The target is a DUF4232 domain-containing protein from Streptomyces himalayensis, possibly a single domain of it: MGLRAQTVTLTNCGKQPYRLNGYPSVRVLDENGKVMDGVKAVQGTDSIPMAPPEDAEPGPLILDPGESAQTNLVWRSGAQAGTYLRIAPAAGDEPVTVRVADPLDIGPEGELGATAWHMAEDETAPARPMTAAPTEGAAARR

The starting binder is a nanobody: QVQLVESGGGLVQAGGSLRLSCAASGSTRNIFLMGWYRQAPGKQRELVAAIWRGGSTYYADSVKGRFTLSRDNAKNTVYLQMNSLKPEDTAVYYCNVNANREYWGQGTQVTVSS

In silico complex, binder last:
Amino acid sequence: MGLRAQTVTLTNCGKQPYRLNGYPSVRVLDENGKVMDGVKAVQGTDSIPMAPPEDAEPGPLILDPGESAQTNLVWRSGAQAGTYLRIAPAAGDEPVTVRVADPLDIGPEGELGATAWHMAEDETAPARPMTAAPTEGAAARR
Amino acid sequence: QVQLVESGGGLVQAGGSLRLSCAASGSTRNIFLMGWYRQAPGKQRELVAAIWRGGSTYYADSVKGRFTLSRDNAKNTVYLQMNSLKPEDTAVYYCNVNANREYWGQGTQVTVSS
């Protein structure tokens, strides 16, 4: 009956700036790698019961080589067990399949909200205000 | 690893107020969602309030207008101000934090007497 959340990180491992805009395209796969038809991703958290509205606003980001962006997945807990994500930077882009860090225990409504892409923060840094990673110009400079 | 320290629970008369605190320490940089759940005897645990790092909040209908959730990002601490308390608010209140994974406090008892 709880609210669940997990982060997905996209890193530009290429040699050129990579443009992101808006929301990821996400499908959830079971332990056998089959798409879970009872689960669908939605943009943002508005349709996820009891979830606060997302902080991130959709908009363009530029990832230089080595930089990362994140989306936060939010769902209501339940019995639908997801093991993999098929995820793309945007609808129409080539997806990749990744194993989730912890199994997704998705509720019977089957909705998984994804926040808009936002610049990743360094996890090893000391606790800081929300400006620990300078976001105001980094993604837009290039 | 994240460690949570809860405080502020206790016994209070109906109509009174309490303020719960939950301080997170350890690997706290990626905490993006903090909040409170409660569980009354014989009932399922329910979400009371949640707050994103940027301040956007959710409140259960049963507490709207009476409870206020706030966070101090510099201290990685979330506060639940509980006003106009009712006997039906009696429960164990659990801090919940989402970062690289989900973390739970050990719970603090709130008892509201008639």

Numbering runs sequentially along each chain, without an antibody scheme. All structures here are computer models, and every binding outcome is a prediction drawn from them.

The site combines target strand residues, including Leu3 to Ala5, Asn72 and Val74, with a proline-rich loop from Met50 to Asp55 and an acidic stretch around Glu121. Binder Trp52, in CDR2, lies between the target's proline-rich loop and strands, while binder Arg53 and Glu102 form salt bridges with target Glu121 and Arg4, respectively. Each step mutates the incumbent, the best binder so far.

## Step 1: CDR2 positions 51 and 56

With p.Ile51Val/p.Ser56Arg, predicted affinity decreases. Binder Ile51 only grazes target Pro52, whereas Ser56 hydrogen-bonds to the backbone of target Pro53. The variant cannot be placed reliably. A long arginine may fit poorly so close to the loop, though the valine could also contribute.

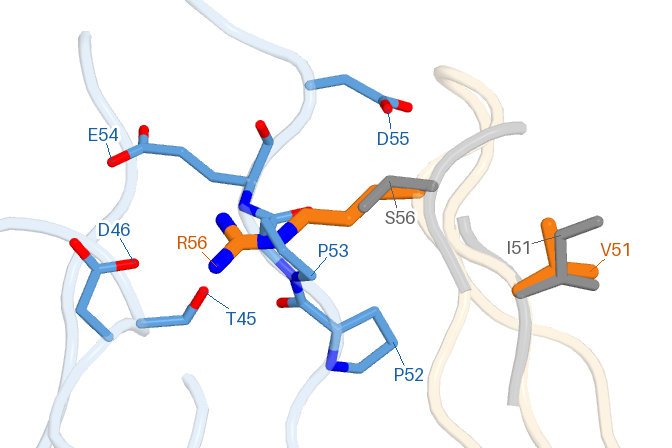
Mutations p.Ile51Val/p.Ser56Arg, laid onto the incumbent's pose near target Pro52 to Asp55, with old side chains gray, new ones orange and target residues blue. Only one of the repeated predictions is pictured each time, with dashes for its possible hydrogen bonds; the text counts only contacts that most of the models share.

## Step 2: CDR1 and CDR2

The p.Thr28Gln/p.Asn30Tyr/p.Ala50Glu variant underperforms in silico. Binder Thr28 has no lasting contact, Asn30 brushes target Glu121, and Ala50 rests against target Pro52. No dependable binding arrangement emerges after mutation. Pressing a charge against the nonpolar proline ring is a plausible cause, but is not tested alone.

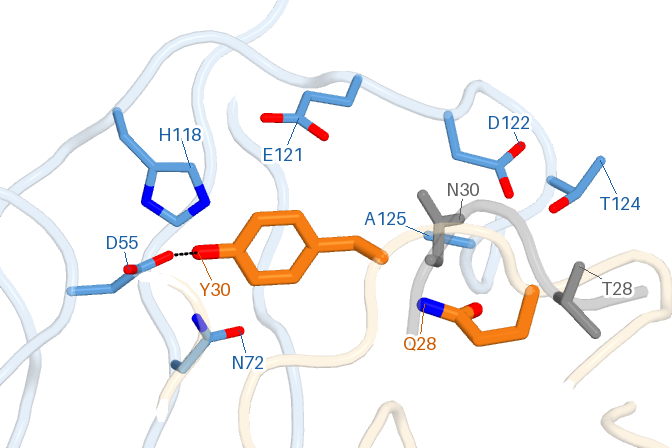
Mutations p.Thr28Gln/p.Asn30Tyr, with target Glu121, Asp122, Thr124 and Ala125.

## Step 3: CDR2 positions 56 and 57

The pair p.Ser56Ala/p.Thr57Ser is expected to enhance affinity greatly and becomes the incumbent. Binder residue 56 trades its hydrogen bond to target Pro53 for close contact with target Pro53 and Asp55, plus a backbone hydrogen bond to the latter. Residue 57 remains peripheral.

Binder Gly55 also gains a backbone bond to target Asp55, and Phe32 reaches target Gln6 and Thr7. Meanwhile, binder Leu33 loosens from target Pro52, and Trp52 leaves target Glu54 and Thr115. The smaller side chains may let CDR2 settle against the loop, though neither can be credited separately.

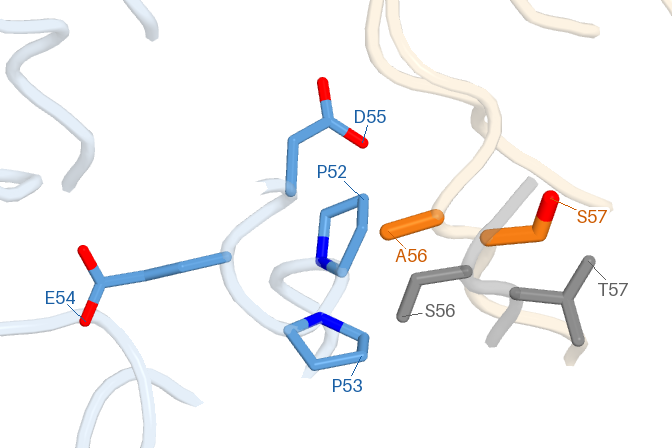
Mutations p.Ser56Ala/p.Thr57Ser beside target Pro52 to Asp55.

## Step 4: CDR2 positions 54 and 55

Predicted affinity falls sharply with p.Gly54Tyr/p.Gly55Ser. Both binder glycines hydrogen-bond through their backbones to target Asp55, and the variant's position is uncertain. Glycine takes little room and permits unusual backbone angles, so added side chains may crowd or distort this turn.

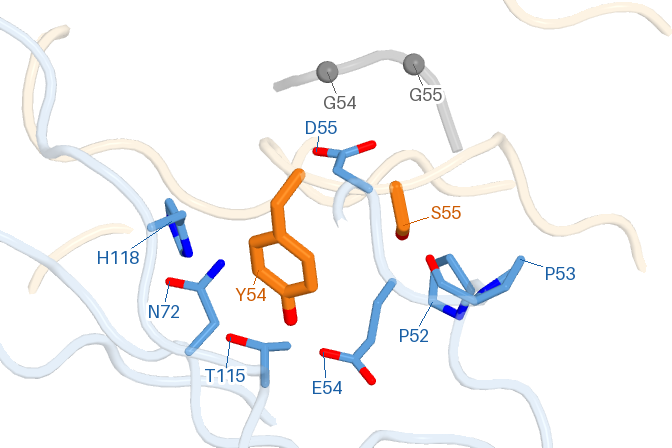
Mutations p.Gly54Tyr/p.Gly55Ser, laid onto the incumbent's pose near target Pro53, Glu54 and Asp55.

## Step 5: CDR2 positions 54 and 56

The p.Gly54Tyr/p.Ala56Tyr variant comes out far behind in the prediction. It puts aromatic rings where small binder residues bond to target Asp55 and where Ala56 fits against target Pro53. The model finds no convincing complex, plausibly for lack of space.

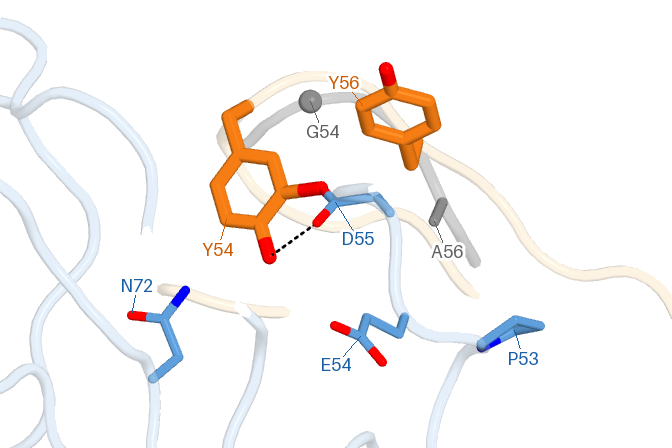
Mutations p.Gly54Tyr/p.Ala56Tyr, with target Pro53, Glu54, Asp55 and Asn72.

## Step 6: positions 30, 56 and 58

Combining p.Asn30Tyr/p.Ala56Ser/p.Tyr58Leu is expected to reduce affinity substantially. Binder Asn30 only skims target Gln70 and Glu121, but Ala56 and Tyr58 lie against the target loop, the tyrosine covering Met50 and Pro52. The variant has no reliable placement. Reversing the alanine mutation and removing the ring could each cost packing.

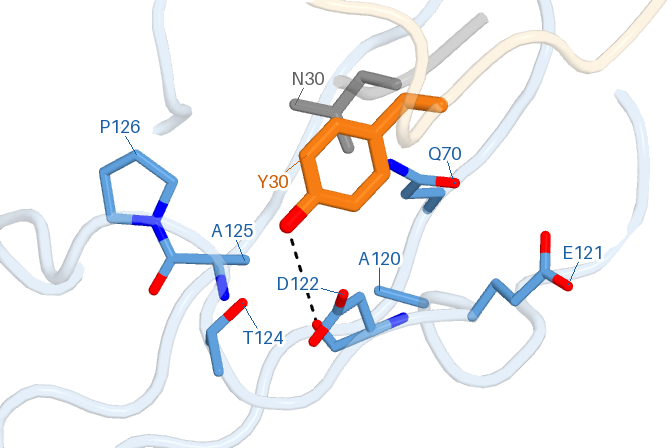
Mutation p.Asn30Tyr near target Gln70, Glu121 and Asp122.

## Step 7: positions 33 and 101

With p.Leu33Ile/p.Arg101Ser, the binder underperforms badly in silico. Its Leu33, in CDR1, lightly touches target Leu3, Ala5 and Pro52, and its Arg101, in CDR3, grazes target Asp102. Afterward the binding mode is unresolved. Altered branching or lost charge may matter, but such faint contacts hardly explain so large a drop.

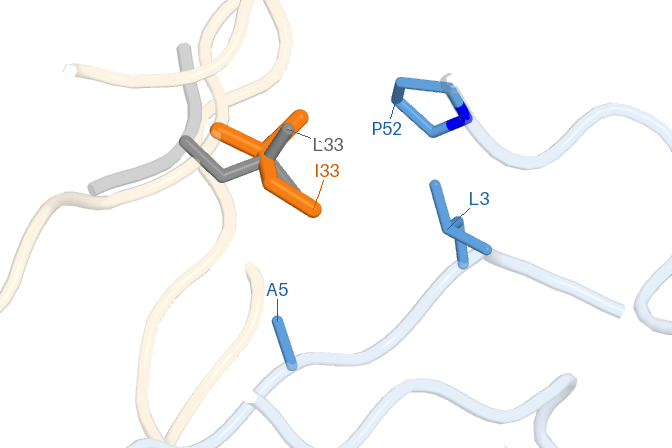
Mutation p.Leu33Ile among target Leu3, Ala5 and Pro52.

## Step 8: positions 33 and 55

For p.Leu33Asn/p.Gly55Tyr, predicted affinity decreases steeply. Binder residue 33 becomes polar amid nonpolar target side chains, and a ring replaces the glycine bonded to target Asp55. Either could account for the absence of a trustworthy modeled complex.

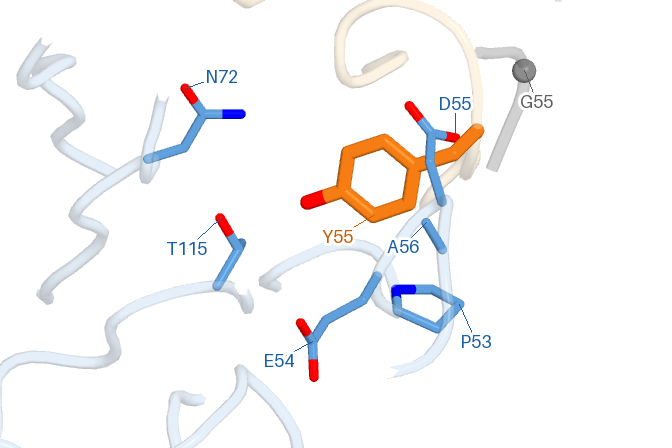
Mutation p.Gly55Tyr, laid onto the incumbent's pose near target Glu54, Asp55 and Ala56.

## Step 9: positions 32 and 101

The p.Phe32Tyr/p.Arg101Ser variant falls far behind in the prediction. Binder Phe32, in CDR1, contacts target Ala5, Gln6, Thr7 and Asn72, whereas tyrosine keeps only Asn72. Ser101 brushes target Arg4 instead of Asp102.

The binder shifts: its Ala99 gains contact with target Leu3, but framework Tyr37 and Leu47 lose theirs, and Ala56 no longer rests against target Asp55. The added hydroxyl may fit the strand poorly, although Ser101, shared with step 7, is also suspect.

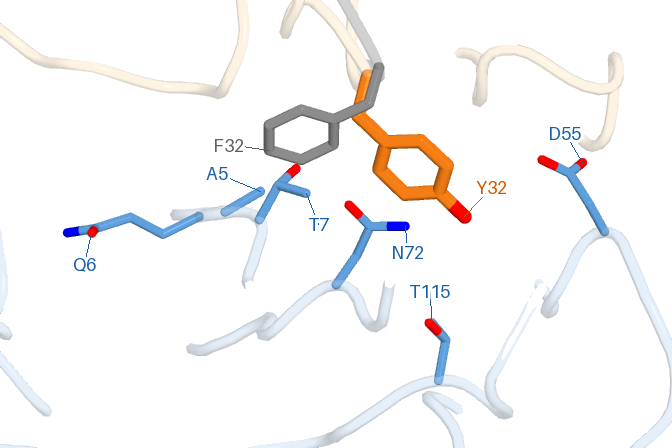
Mutation p.Phe32Tyr, with target Ala5, Gln6, Thr7 and Asn72.

## Step 10: CDR1 positions 32 and 33

A large loss of affinity is predicted for p.Phe32Trp/p.Leu33Met. Both binder positions face the strand around target Ala5, and the variant finds no well-defined seat. Tryptophan may be too bulky there, while flexible methionine may not reproduce leucine's fit.

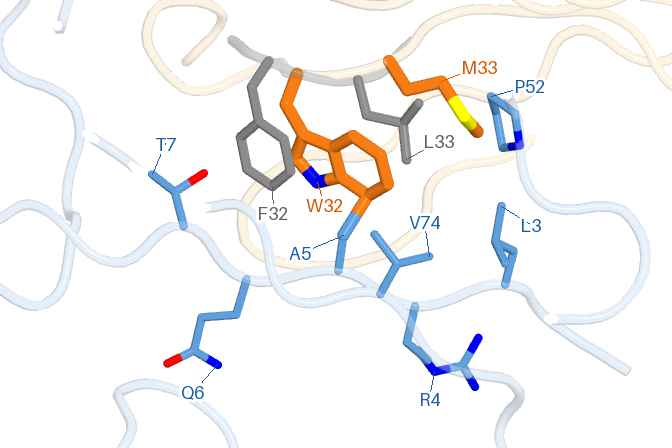
Mutations p.Phe32Trp/p.Leu33Met beside target Leu3 to Thr7 and Pro52.

## Step 11: positions 29 and 54

The pair p.Arg29Tyr/p.Gly54Thr strongly underperforms in silico. Binder Arg29 lies against target Glu123, and Gly54 bonds to target Asp55; the variant's contacts cannot be established. It removes a positive charge beside an acidic patch and puts a branched side chain in the CDR2 turn, both possible costs.

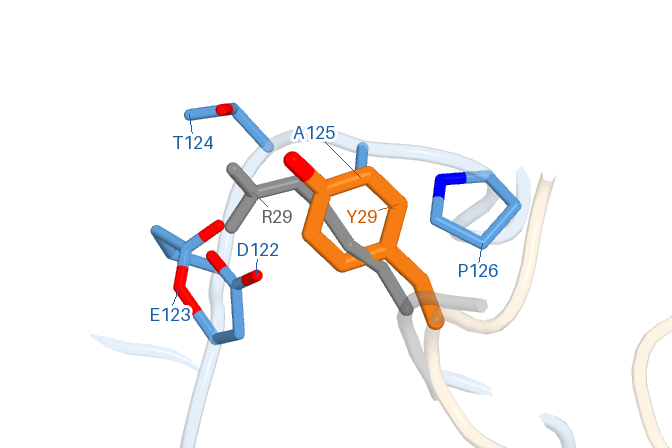
Mutation p.Arg29Tyr near target Asp122 to Pro126.

## Step 12: CDR2 positions 54 and 57

Introducing p.Gly54His/p.Ser57Trp is expected to reduce affinity severely. Rings replace binder Gly54, beside target Asp55, and Ser57, which just reaches target Pro52 and Pro53. No credible arrangement results, again consistent with crowding along the loop.

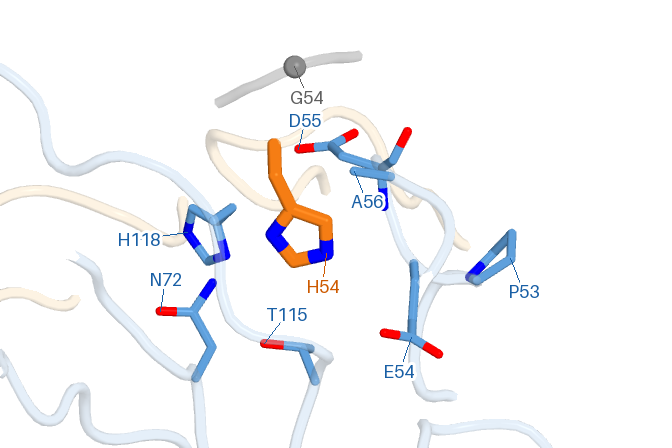
Mutation p.Gly54His, laid onto the incumbent's pose near target Glu54, Asp55 and Asn72.

## Step 13: positions 54, 58 and 99

With p.Gly54Ser/p.Tyr58Asn/p.Ala99Ser, predicted affinity increases, and this variant becomes the incumbent. Binder Ser54 hydrogen-bonds to target Asp55, previously held through the glycine backbone. Asn58 keeps tyrosine's contacts with target Met50 and Pro52 and adds a hydrogen bond to the target Ala51 backbone. Residue 99, formerly without steady contact, now brushes target Ala5 and Gln6.

The binder shifts, bringing its Leu33 against target Leu3, Arg4 and Ala5, while its Phe32 leaves target Gln6 and its Trp52 leaves target Asp55 and Asn72. Serine may be small enough for position 54 where tyrosine, threonine and histidine are not, and asparagine offers a polar group that leucine lacks at 58. Their separate contributions are unknown.

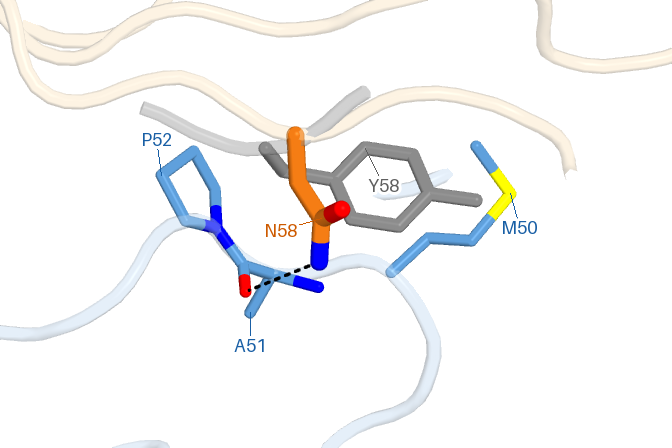
Mutation p.Tyr58Asn beside target Met50, Ala51 and Pro52.

## Step 14: CDR1 positions 32 and 34

The p.Phe32Val/p.Met34Val variant comes out ahead in the prediction and takes over as incumbent. Binder Phe32 by now contacts only target Asn72; valine reaches Ala5 as well. Residue 34 has no steady contact in either form, so any effect is probably indirect.

Binder Leu33 exchanges target Arg4 for Pro52, and Trp52 gains target Ala5 and Asn72, although Arg53 loses a salt bridge to target Asp122. Considered alongside the tyrosine and tryptophan variants, this suggests that a compact residue 32 lets its neighbors approach the strands.

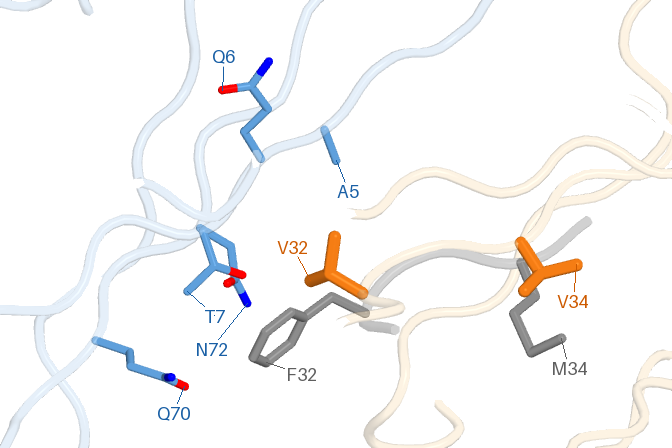
Mutations p.Phe32Val/p.Met34Val, with target Ala5, Gln6, Thr7 and Asn72.

## Step 15: CDR3 positions 98 and 99

Predicted affinity decreases with p.Asn98Val/p.Ser99Ala. Binder Asn98 lies against target Arg4 and Ala5, hydrogen-bonding to the arginine and the alanine's backbone. Valine retains only nonpolar contact with Ala5, and residue 99 loses its light touch.

Binder Asn30 gains target Ala125, but Val32, Arg53 and Asn58 lose packing with target Ala5, Glu121 and Pro52, respectively. The missing amide is the likeliest cause, though it is not isolated.

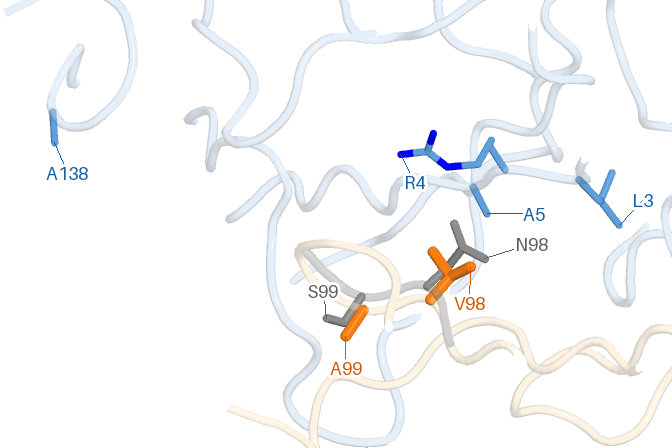
Mutations p.Asn98Val/p.Ser99Ala near target Leu3, Arg4 and Ala5.

## What the target asks of a binder

The best design overall is that of step 14, which also carries the mutations of steps 3 and 13. It far outperforms the starting nanobody in silico, and its interface is modeled with confidence.

Its sequence is: QVQLVESGGGLVQAGGSLRLSCAASGSTRNIVLVGWYRQAPGKQRELVAAIWRSGASNYADSVKGRFTLSRDNAKNTVYLQMNSLKPEDTAVYYCNVNSNREYWGQGTQVTVSS

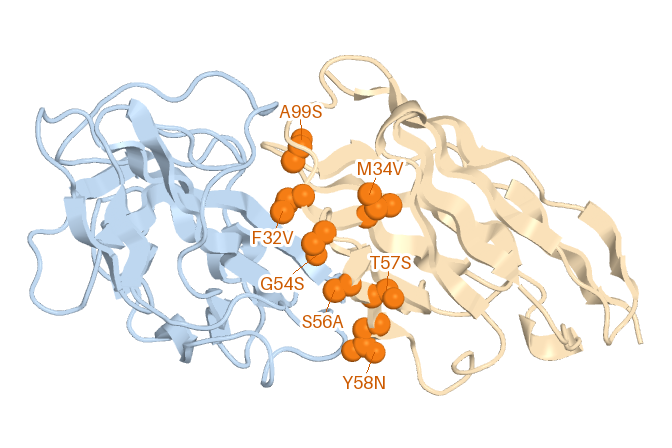
The final complex, with the target pale blue, the binder pale orange and side chains differing from the start as orange spheres.

The predictions favor a nonpolar center, with binder Val32, Leu33 and Trp52 covering target Ala5 and, between them, Leu3, Pro52, Asn72 and Val74. Binder Leu47 and Ala60 meet target Met50, and small alanines at 50 and 56 fit against the target prolines.

Around this center, they favor hydrogen bonds to the target backbone, from binder Tyr37 to Leu3, Trp52 to Pro52, Asn58 to Ala51 and Asn98 to Ala5. Complementary charges complete the interface: binder Arg53 pairs with target Glu121 and Glu123, binder Arg101 with target Asp102, and binder Glu102 with target Arg4.

Binder positions 54 to 57 fare best when small, although the Ser54 bond to target Asp55 is not among the final model's contacts. The predictions discourage bulk in that turn, larger rings at 32, a charge at 50, and replacement of Leu33, Asn98 or Arg101. Because every step combines mutations, these preferences remain inferences.